The binder covered a surface of NADH-quinone oxidoreductase subunit C built from strands, helices and long loops, where charged side chains lay among aromatic and aliphatic ones. It was a minibinder of 66 residues, folded into three helices. All structures and binding effects described here were computed, and none was measured.

Target sequence: MSKLLPKNQADQDRVHDLVTDMFKGYRIDRDATTETVLWLNSIAELPQVIKTLRIETGLQMDRLSDLTAYDNIDGADGPKRFVMVYQLYSMRFHSRIRVKVQVGETEKVPTITSFWRAANWLEREVYDLFGIVFEDHPDLRRIMMDERFQGHPLRKEYEMKDRQPFPDSLPVRIAARAPDLLNKE

Starting binder, the first incumbent: MYELLLEFLENFPKYKKMSKYEAFKAVYERYRERRQKFFEEGGDEGLYELLKELMIAFYYIMRYVN

Predicted structure:
């Protein structure tokens, strides 16, 4: 959860107006919390857009609050398989923006690790969970799932293909650490 | 400091009623909420322990959630 002050509607309106003026020809939404959502037209423009949002005097989006993705296989948010989600925050203005961009199943995402060290960790999580590859990431490898685990658990087809459980030895070792709670009905 | 894993296990009957995908997604969202404090506060101490909690929760989902 972000450590934001209570939203000032004027601050969020100001961010929305400025982003709308700066990004003509882009899809720009507002969510139920009045946060601006900027949709990029191409994943290739991500590093430049991030840089612009960081340095623009009226925005100064200098913190990466979150970096994640979701599976768009149902096509609700466009024709490509995944959507990358970047949540940015301004320490000066206490304002937020969300950047979204569609990514094809085999399309590579430019790394943003040059802007924030936290992106190193977060991109590895996304790679591990979704299989999205980050171009020029300095150390792209699984960070969560066991190396023997096949597939990416946050892909929707993984639910329909759950024919590869973890080895039995892992369940026994893990279950020994919290046995009391496993017996609940 | 096993707050994520304890929360997950205390609510395990709820997760057992979900699909595997829904359960993975739900606990991942709980993890993201907790992880965000580390990035906002500038530290990474304890992030690996939090990640281990998520991995254990995923393992329980794979074994016990239909």
């Amino acid at each position: 959860m972000s450590k934001l002050l209570p939203k000032n509607q004027a601050d969020q309106d100001r961010v929305h107006d400025l982003v709308t003026d700066m990004f003509k020809g882009y899809r720009i939404d507002r969510d139920a919390t009045t946060e601006t959502v900027l949709w990029l037209n191409s994943i290739a423009e991500l590093p430049q857009v991030i840089k612009t949002l960081r340095i623009e005097t009226g925005l100064q989006m200098d913190r990466l609050s979150d970096l994640t993705a979701y599976d768009n296989i149902d096509g609700a948010d466009g024709p490509k398989r995944f959507v990358m989600v970047y949540q940015l925050y301004s320490m000066r203005f206490h304002s937020r923006i969300r950047v979204k961009v569609q990514v094809g199943e085999t399309e590579k995402v430019p790394t943003i690790t040059s802007f924030w060290r936290a992106a190193n960790w977060l991109e590895r999580e996304v790679y591990d969970l979704f299989g999205i590859v980050f171009e020029d990431h300095p150390d792209l490898r699984r960070i969560m799932m066991d190396e023997r685990f096949q597939g990416h658990p946050l892909r929707k087809e993984y639910e329909m293909k759950d024919r590869q459980p973890f080895p039995d030895s892992l369940p026994v070792r893990i279950a020994a650490r919290a046995p009391d709670l496993l017996n609940k009905e | 400091m096993y707050e994520l894993l304890l929360e997950f296990l205390e609510n395990f009957p709820k997760y057992k009623k979900m699909s595997k995908y829904e359960a993975f997604k739900a606990v991942y969202e709980r993890y993201r909420e907790r992880r965000q404090k580390f990035f906002e506060e500038g530290g990474d101490e304890g992030l690996y322990e939090l990640l281990k909690e998520l991995m254990i929760a995923f393992y329980y989902i794979m074994r016990y959630v239909n």

Our calculations indicated that Arg35Tyr with Tyr64Ile disfavored complex formation. In helix 2, Arg35 had formed salt bridges with target Asp66 and Glu125, which the uncharged tyrosine replaced with packing alone. In helix 3, Ile64 lost contact with target Leu182. Either loss could have contributed, and neither substitution was kept.

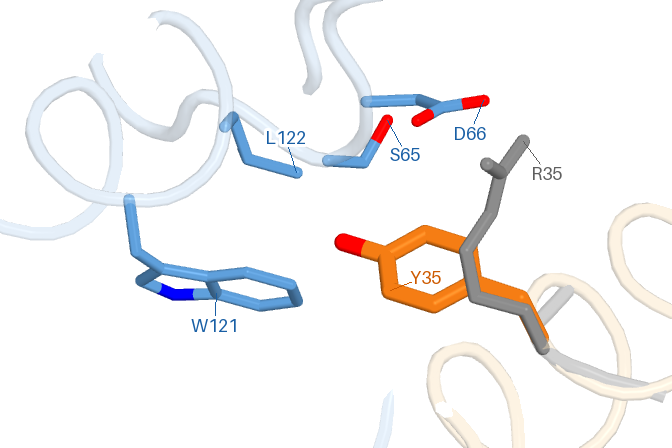
Arg35Tyr near target Asp66, Trp121 and Leu122, with the old binder superimposed on the new pose (old side chain gray, new orange, target residues blue). Throughout, dashed lines are the polar contacts of just the one model drawn; the description keeps to bonds found in a majority of the models.

Relative to the incumbent, Lys20Tyr with Arg32Trp, both in helix 2, seemed to weaken predicted binding. Tyr20 gained contact with target Met160, while Trp32 exchanged a salt bridge to target Asp66 for a hydrogen bond. The lost charge pairing may have outweighed the new packing, and the pair was dropped.

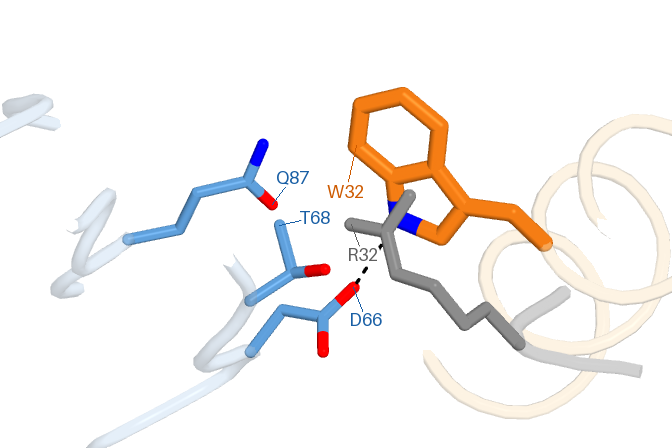
Arg32Trp beside target Asp66, Thr68 and Gln87.

Carrying Phe39Leu and Leu51Phe, the binder was predicted to attach more firmly. In helix 3, Phe51 retained contacts with target Trp121, Ile143 and Met144 and also reached Glu125. In helix 2, the smaller Leu39 kept target Leu122 but released Ala118. The ring at 51 may have filled its site better, although neither substitution was tested alone. This mutant became the incumbent.

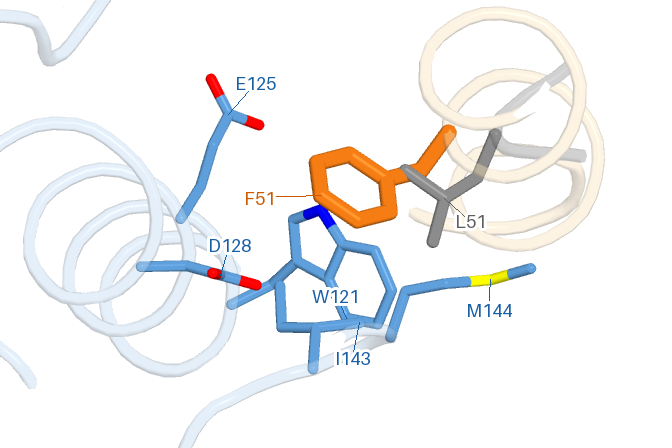
Leu51Phe among target Trp121, Glu125, Asp128, Ile143 and Met144.

Leu6Asp rendered the modelled binder about as potent as the incumbent. Leu6, in helix 1, had only grazed the target, whereas aspartate formed a salt bridge with target Arg173. The cost of desolvating both charges may have offset their attraction.

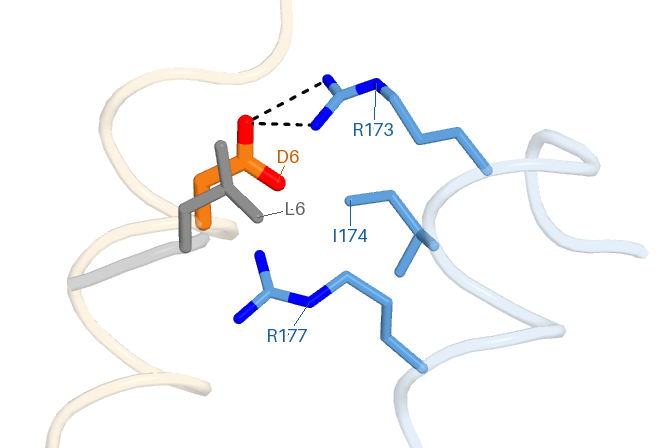
Leu6Asp near target Arg173, Ile174 and Arg177.

The Arg63Gly mutant was computed to perform on par with the incumbent. Binder Arg63, late in helix 3, had merely brushed target Phe166, so its side chain probably contributed little. The pose shifted, with helix 2 gaining contacts and the binder's N-terminal region losing some.

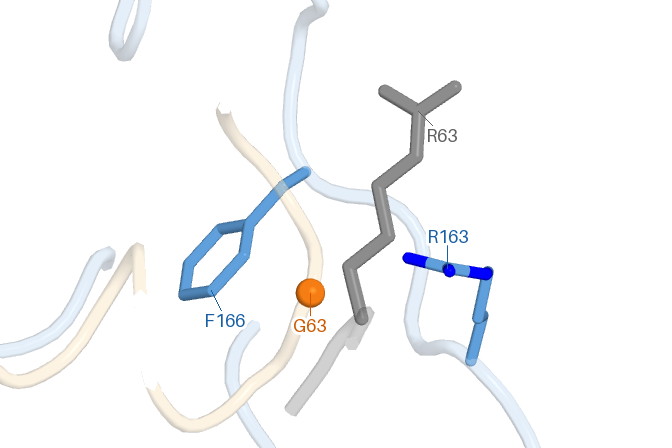
Arg63Gly near target Arg163 and Phe166.

With Tyr59Met, the binder was expected to match the incumbent. This helix 3 position stayed against target Pro165 and Pro167 and traded Phe166 for Phe149, suggesting that a flexible nonpolar chain suited the patch as well as a ring did.

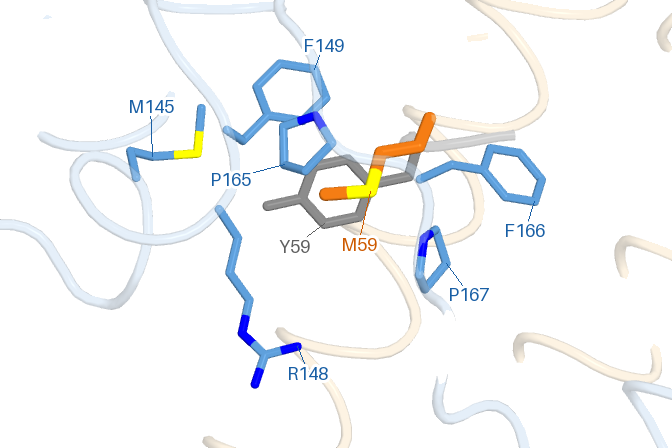
Tyr59Met beside target Phe149, Pro165, Phe166 and Pro167.

Our calculations indicated that Leu6Glu was essentially neutral toward complex formation. Like aspartate, glutamate paired with target Arg173, and its longer chain also rested against Ile174. Neither acid offered an evident advantage, and Leu6 remained.

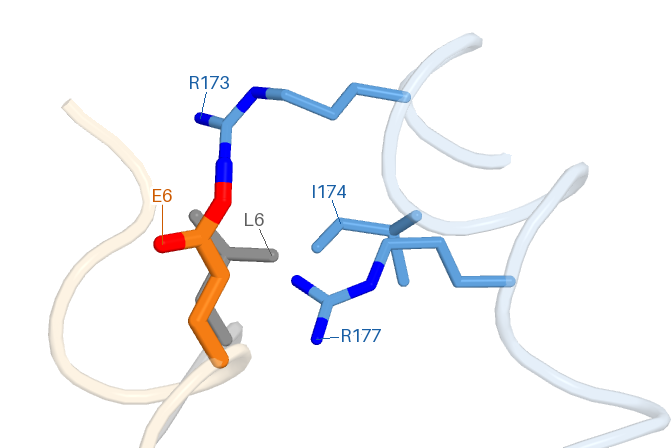
Leu6Glu near target Arg173, Ile174 and Arg177.

Phe12Tyr seemed to leave predicted complex formation unaffected. With the added hydroxyl, this helix 1 ring no longer lay steadily against target Leu182, a contact that was apparently dispensable or compensated elsewhere.

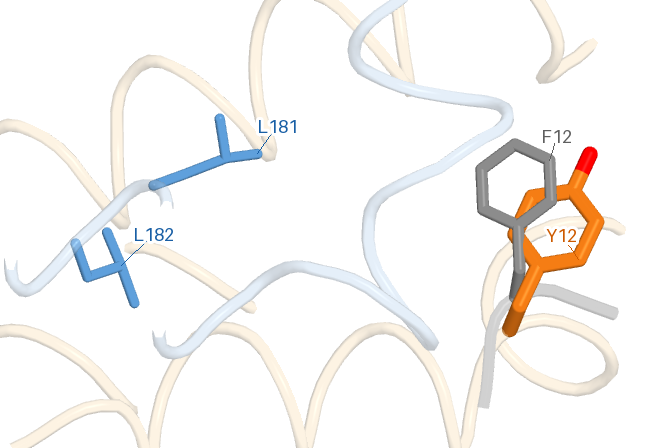
Phe12Tyr near target Leu181 and Leu182.

Carrying Arg35Ile and Arg63Gly, the binder was predicted to attach less firmly. The short, nonpolar Ile35 lost the salt bridges to target Asp66 and Glu125, while the Gly63 backbone hydrogen-bonded to target Arg163 in a shifted pose. Because Arg63Gly alone had been neutral, removal of Arg35 was the likelier cause.

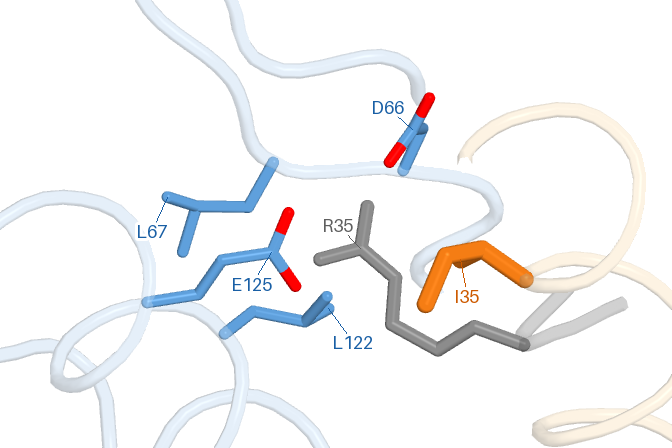
Arg35Ile beside target Asp66, Leu67, Leu122 and Glu125.

Phe51Tyr rendered the binder far less potent in the calculations. Phe51 had nestled among target Trp121, Glu125, Ile143 and Met144, but the mutant could not be placed reliably, leaving its contacts unknown. One plausible explanation was that this largely nonpolar site could not accommodate a hydroxyl.

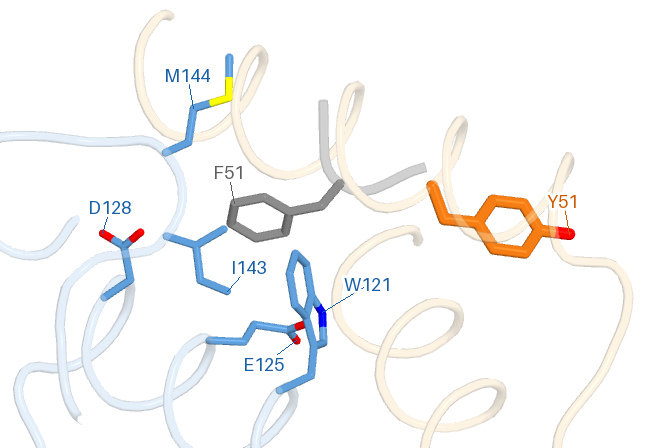
Phe51Tyr superimposed on the earlier design's pose, among target Trp121, Glu125, Asp128, Ile143 and Met144.

The mutant combining Phe24Trp and Arg32Thr was computed to perform far worse than the incumbent. In helix 2, Trp24 hydrogen-bonded to the backbone of target Pro153 and exchanged Tyr158 for Leu154 and Met160. Thr32 lost both the salt bridge to target Asp66 and the packing against Thr68. That loss seemed the more probable culprit, although the two effects were not separated.

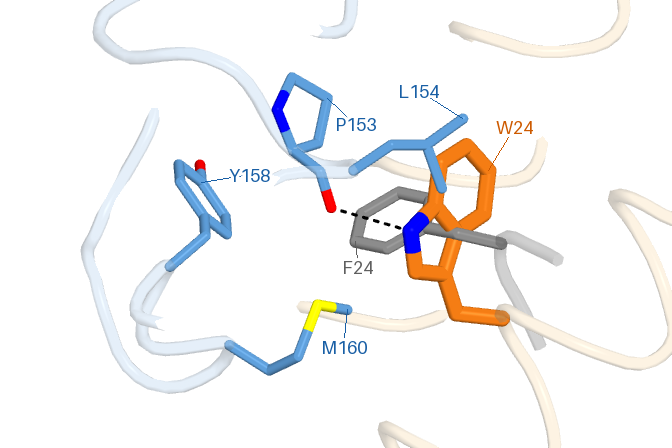
Phe24Trp beside target Pro153, Leu154, Tyr158 and Met160.

With Arg32Asn alone, the binder was expected to fall far behind the incumbent. Shorter and uncharged, asparagine held neither target Asp66 nor Thr68. This isolated the importance of Arg32, which probably lay in its combination of reach and charge.

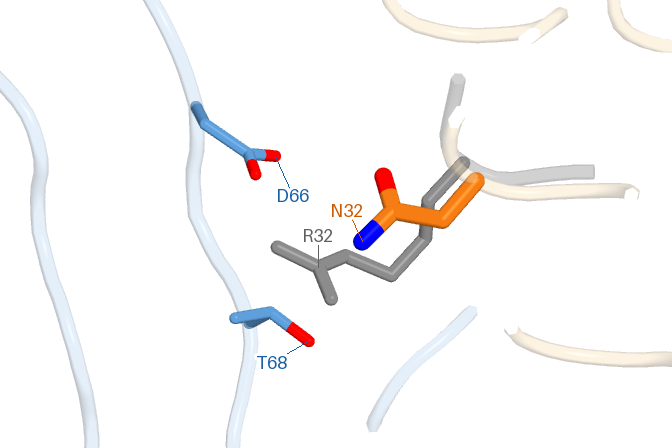
Arg32Asn near target Asp66 and Thr68.

Our calculations indicated that Glu40Asp had little effect on complex formation. Glu40, in helix 2, had hydrogen-bonded to target Ser2 and, through its backbone, to target Arg63. The shorter aspartate only skimmed these residues, suggesting that the bonds were worth little.

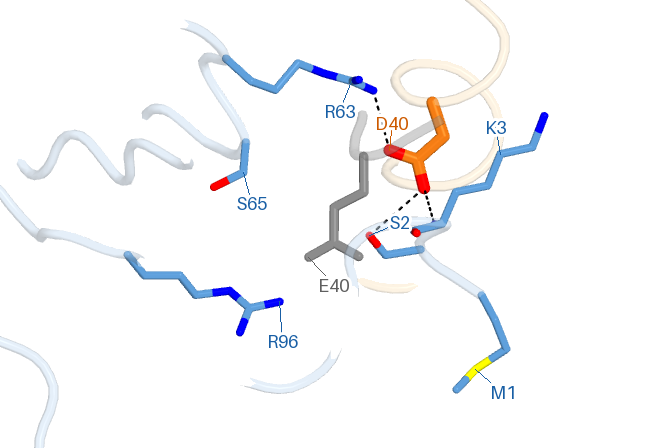
Glu40Asp near target Met1, Ser2, Lys3 and Arg63.

Relative to the incumbent, Gly43Asp was predicted to favor complex formation. Neither residue made steady contact with the target from this loop between helices 2 and 3. Elsewhere, binder Phe51 gained target Asp128 and binder Met55 gained target Phe149, but other contacts disappeared, so the interface offered no clear explanation. Asp43 joined Leu39 and Phe51 in the new incumbent.

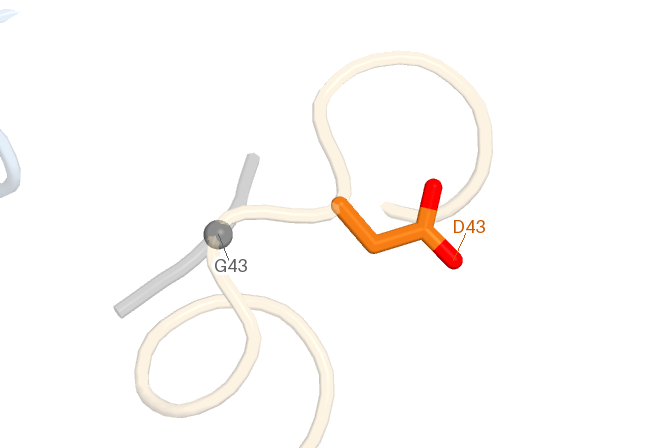
Gly43Asp, with the old binder superimposed on the new pose and no target residue close enough to draw.

Carrying Leu9Lys, the binder was expected to attach with about equal firmness. This helix 1 position kept target Leu181 but lost Leu182, and the aliphatic stem of lysine may have partly stood in for leucine.

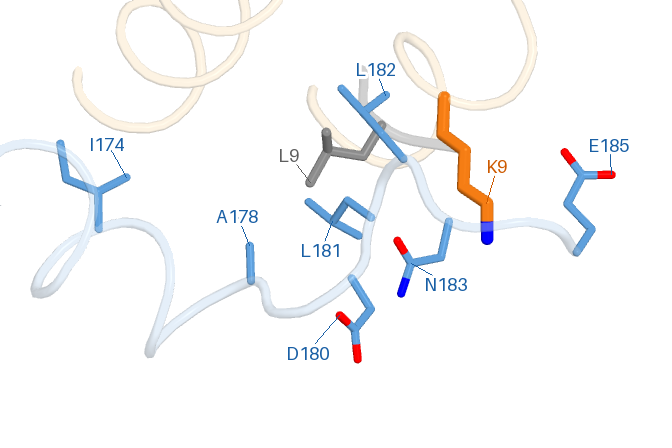
Leu9Lys near target Ala178, Leu181 and Leu182.

Arg32Tyr rendered the modelled binder far less potent than the incumbent. Tyrosine touched and hydrogen-bonded to target Asp66 but could not form the salt bridge, and binder Tyr28 lost its hydrogen bonds to target Thr68 and Glu125. As with tryptophan, a neutral donor appeared to be a poor replacement for a positive charge.

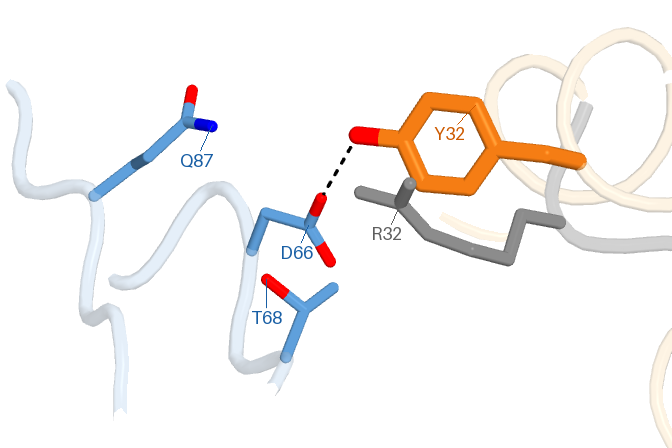
Arg32Tyr beside target Asp66, Thr68 and Gln87.

The Tyr48Met mutant was computed to perform on par with the incumbent. In helix 3, methionine preserved the contact with target Ile143 and added Trp121, so either side chain seemed adequate at the edge of this nonpolar patch. Tyr48 was retained.

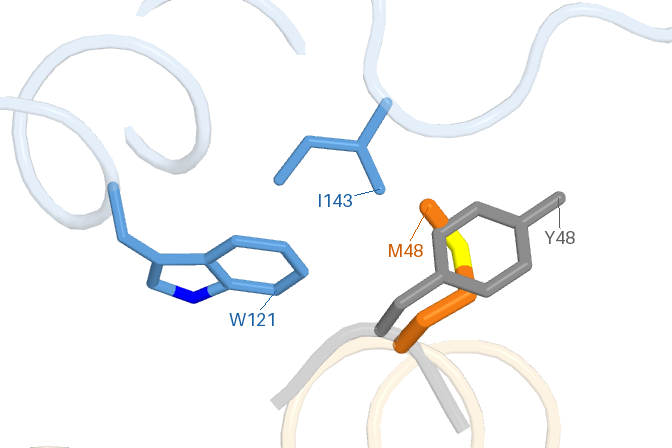
Tyr48Met beside target Trp121 and Ile143.

With Phe24Arg, the binder was predicted to outperform the incumbent by a wide margin. Arginine maintained the packing against target Tyr158 and added hydrogen bonds to the backbone of Pro153 and Arg155. Its long chain and multiple donors probably suited the carbonyls of this target loop, to which phenylalanine could offer no hydrogen bond. Tryptophan had made one such bond, but any benefit may have been masked by the accompanying loss of Arg32. Arg24 was kept.

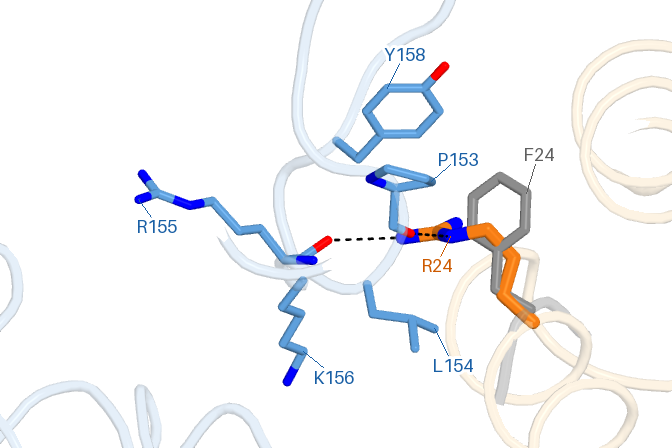
Phe24Arg beside target Pro153, Leu154, Arg155, Lys156 and Tyr158.

The best design overall thus carried Phe24Arg, Phe39Leu, Gly43Asp and Leu51Phe. Its interface was modelled with confidence, and its predicted binding was far better than that of the starting binder.

Final sequence: MYELLLEFLENFPKYKKMSKYEARKAVYERYRERRQKFLEEGDDEGLYELFKELMIAFYYIMRYVN

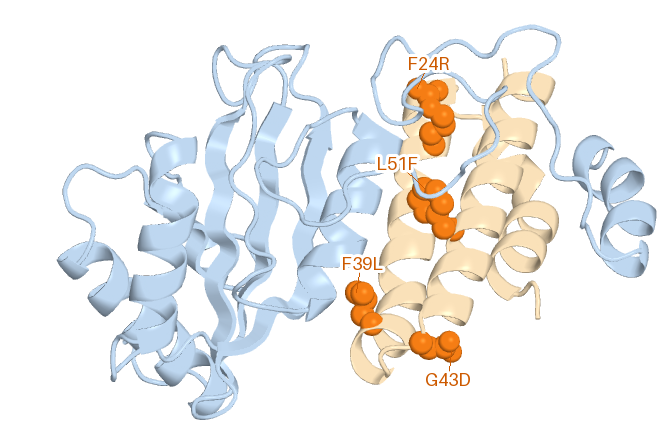
The final complex, with the target pale blue, the binder pale orange and side chains that differ from the start as orange spheres.

Taken together, the predictions favored a binder with long, positively charged side chains on helix 2: Arg24 against the backbone of target Pro153 and Arg155, Arg32 against target Asp66, and Arg35 against target Asp66 and Glu125. On helix 3 they favored nonpolar packing, with Phe51 against target Trp121, Ile143 and Met144, a gain seen in combination with Leu39 on helix 2. They also preferred aspartate at loop position 43, for unresolved reasons. Binder positions 6, 9, 12, 40, 48, 59 and 63 tolerated the substitutions tried without benefiting, even where a new salt bridge formed. The changes to avoid, on this computed evidence, were a hydroxyl on the ring at 51 and uncharged replacements for Arg32 or, probably, Arg35.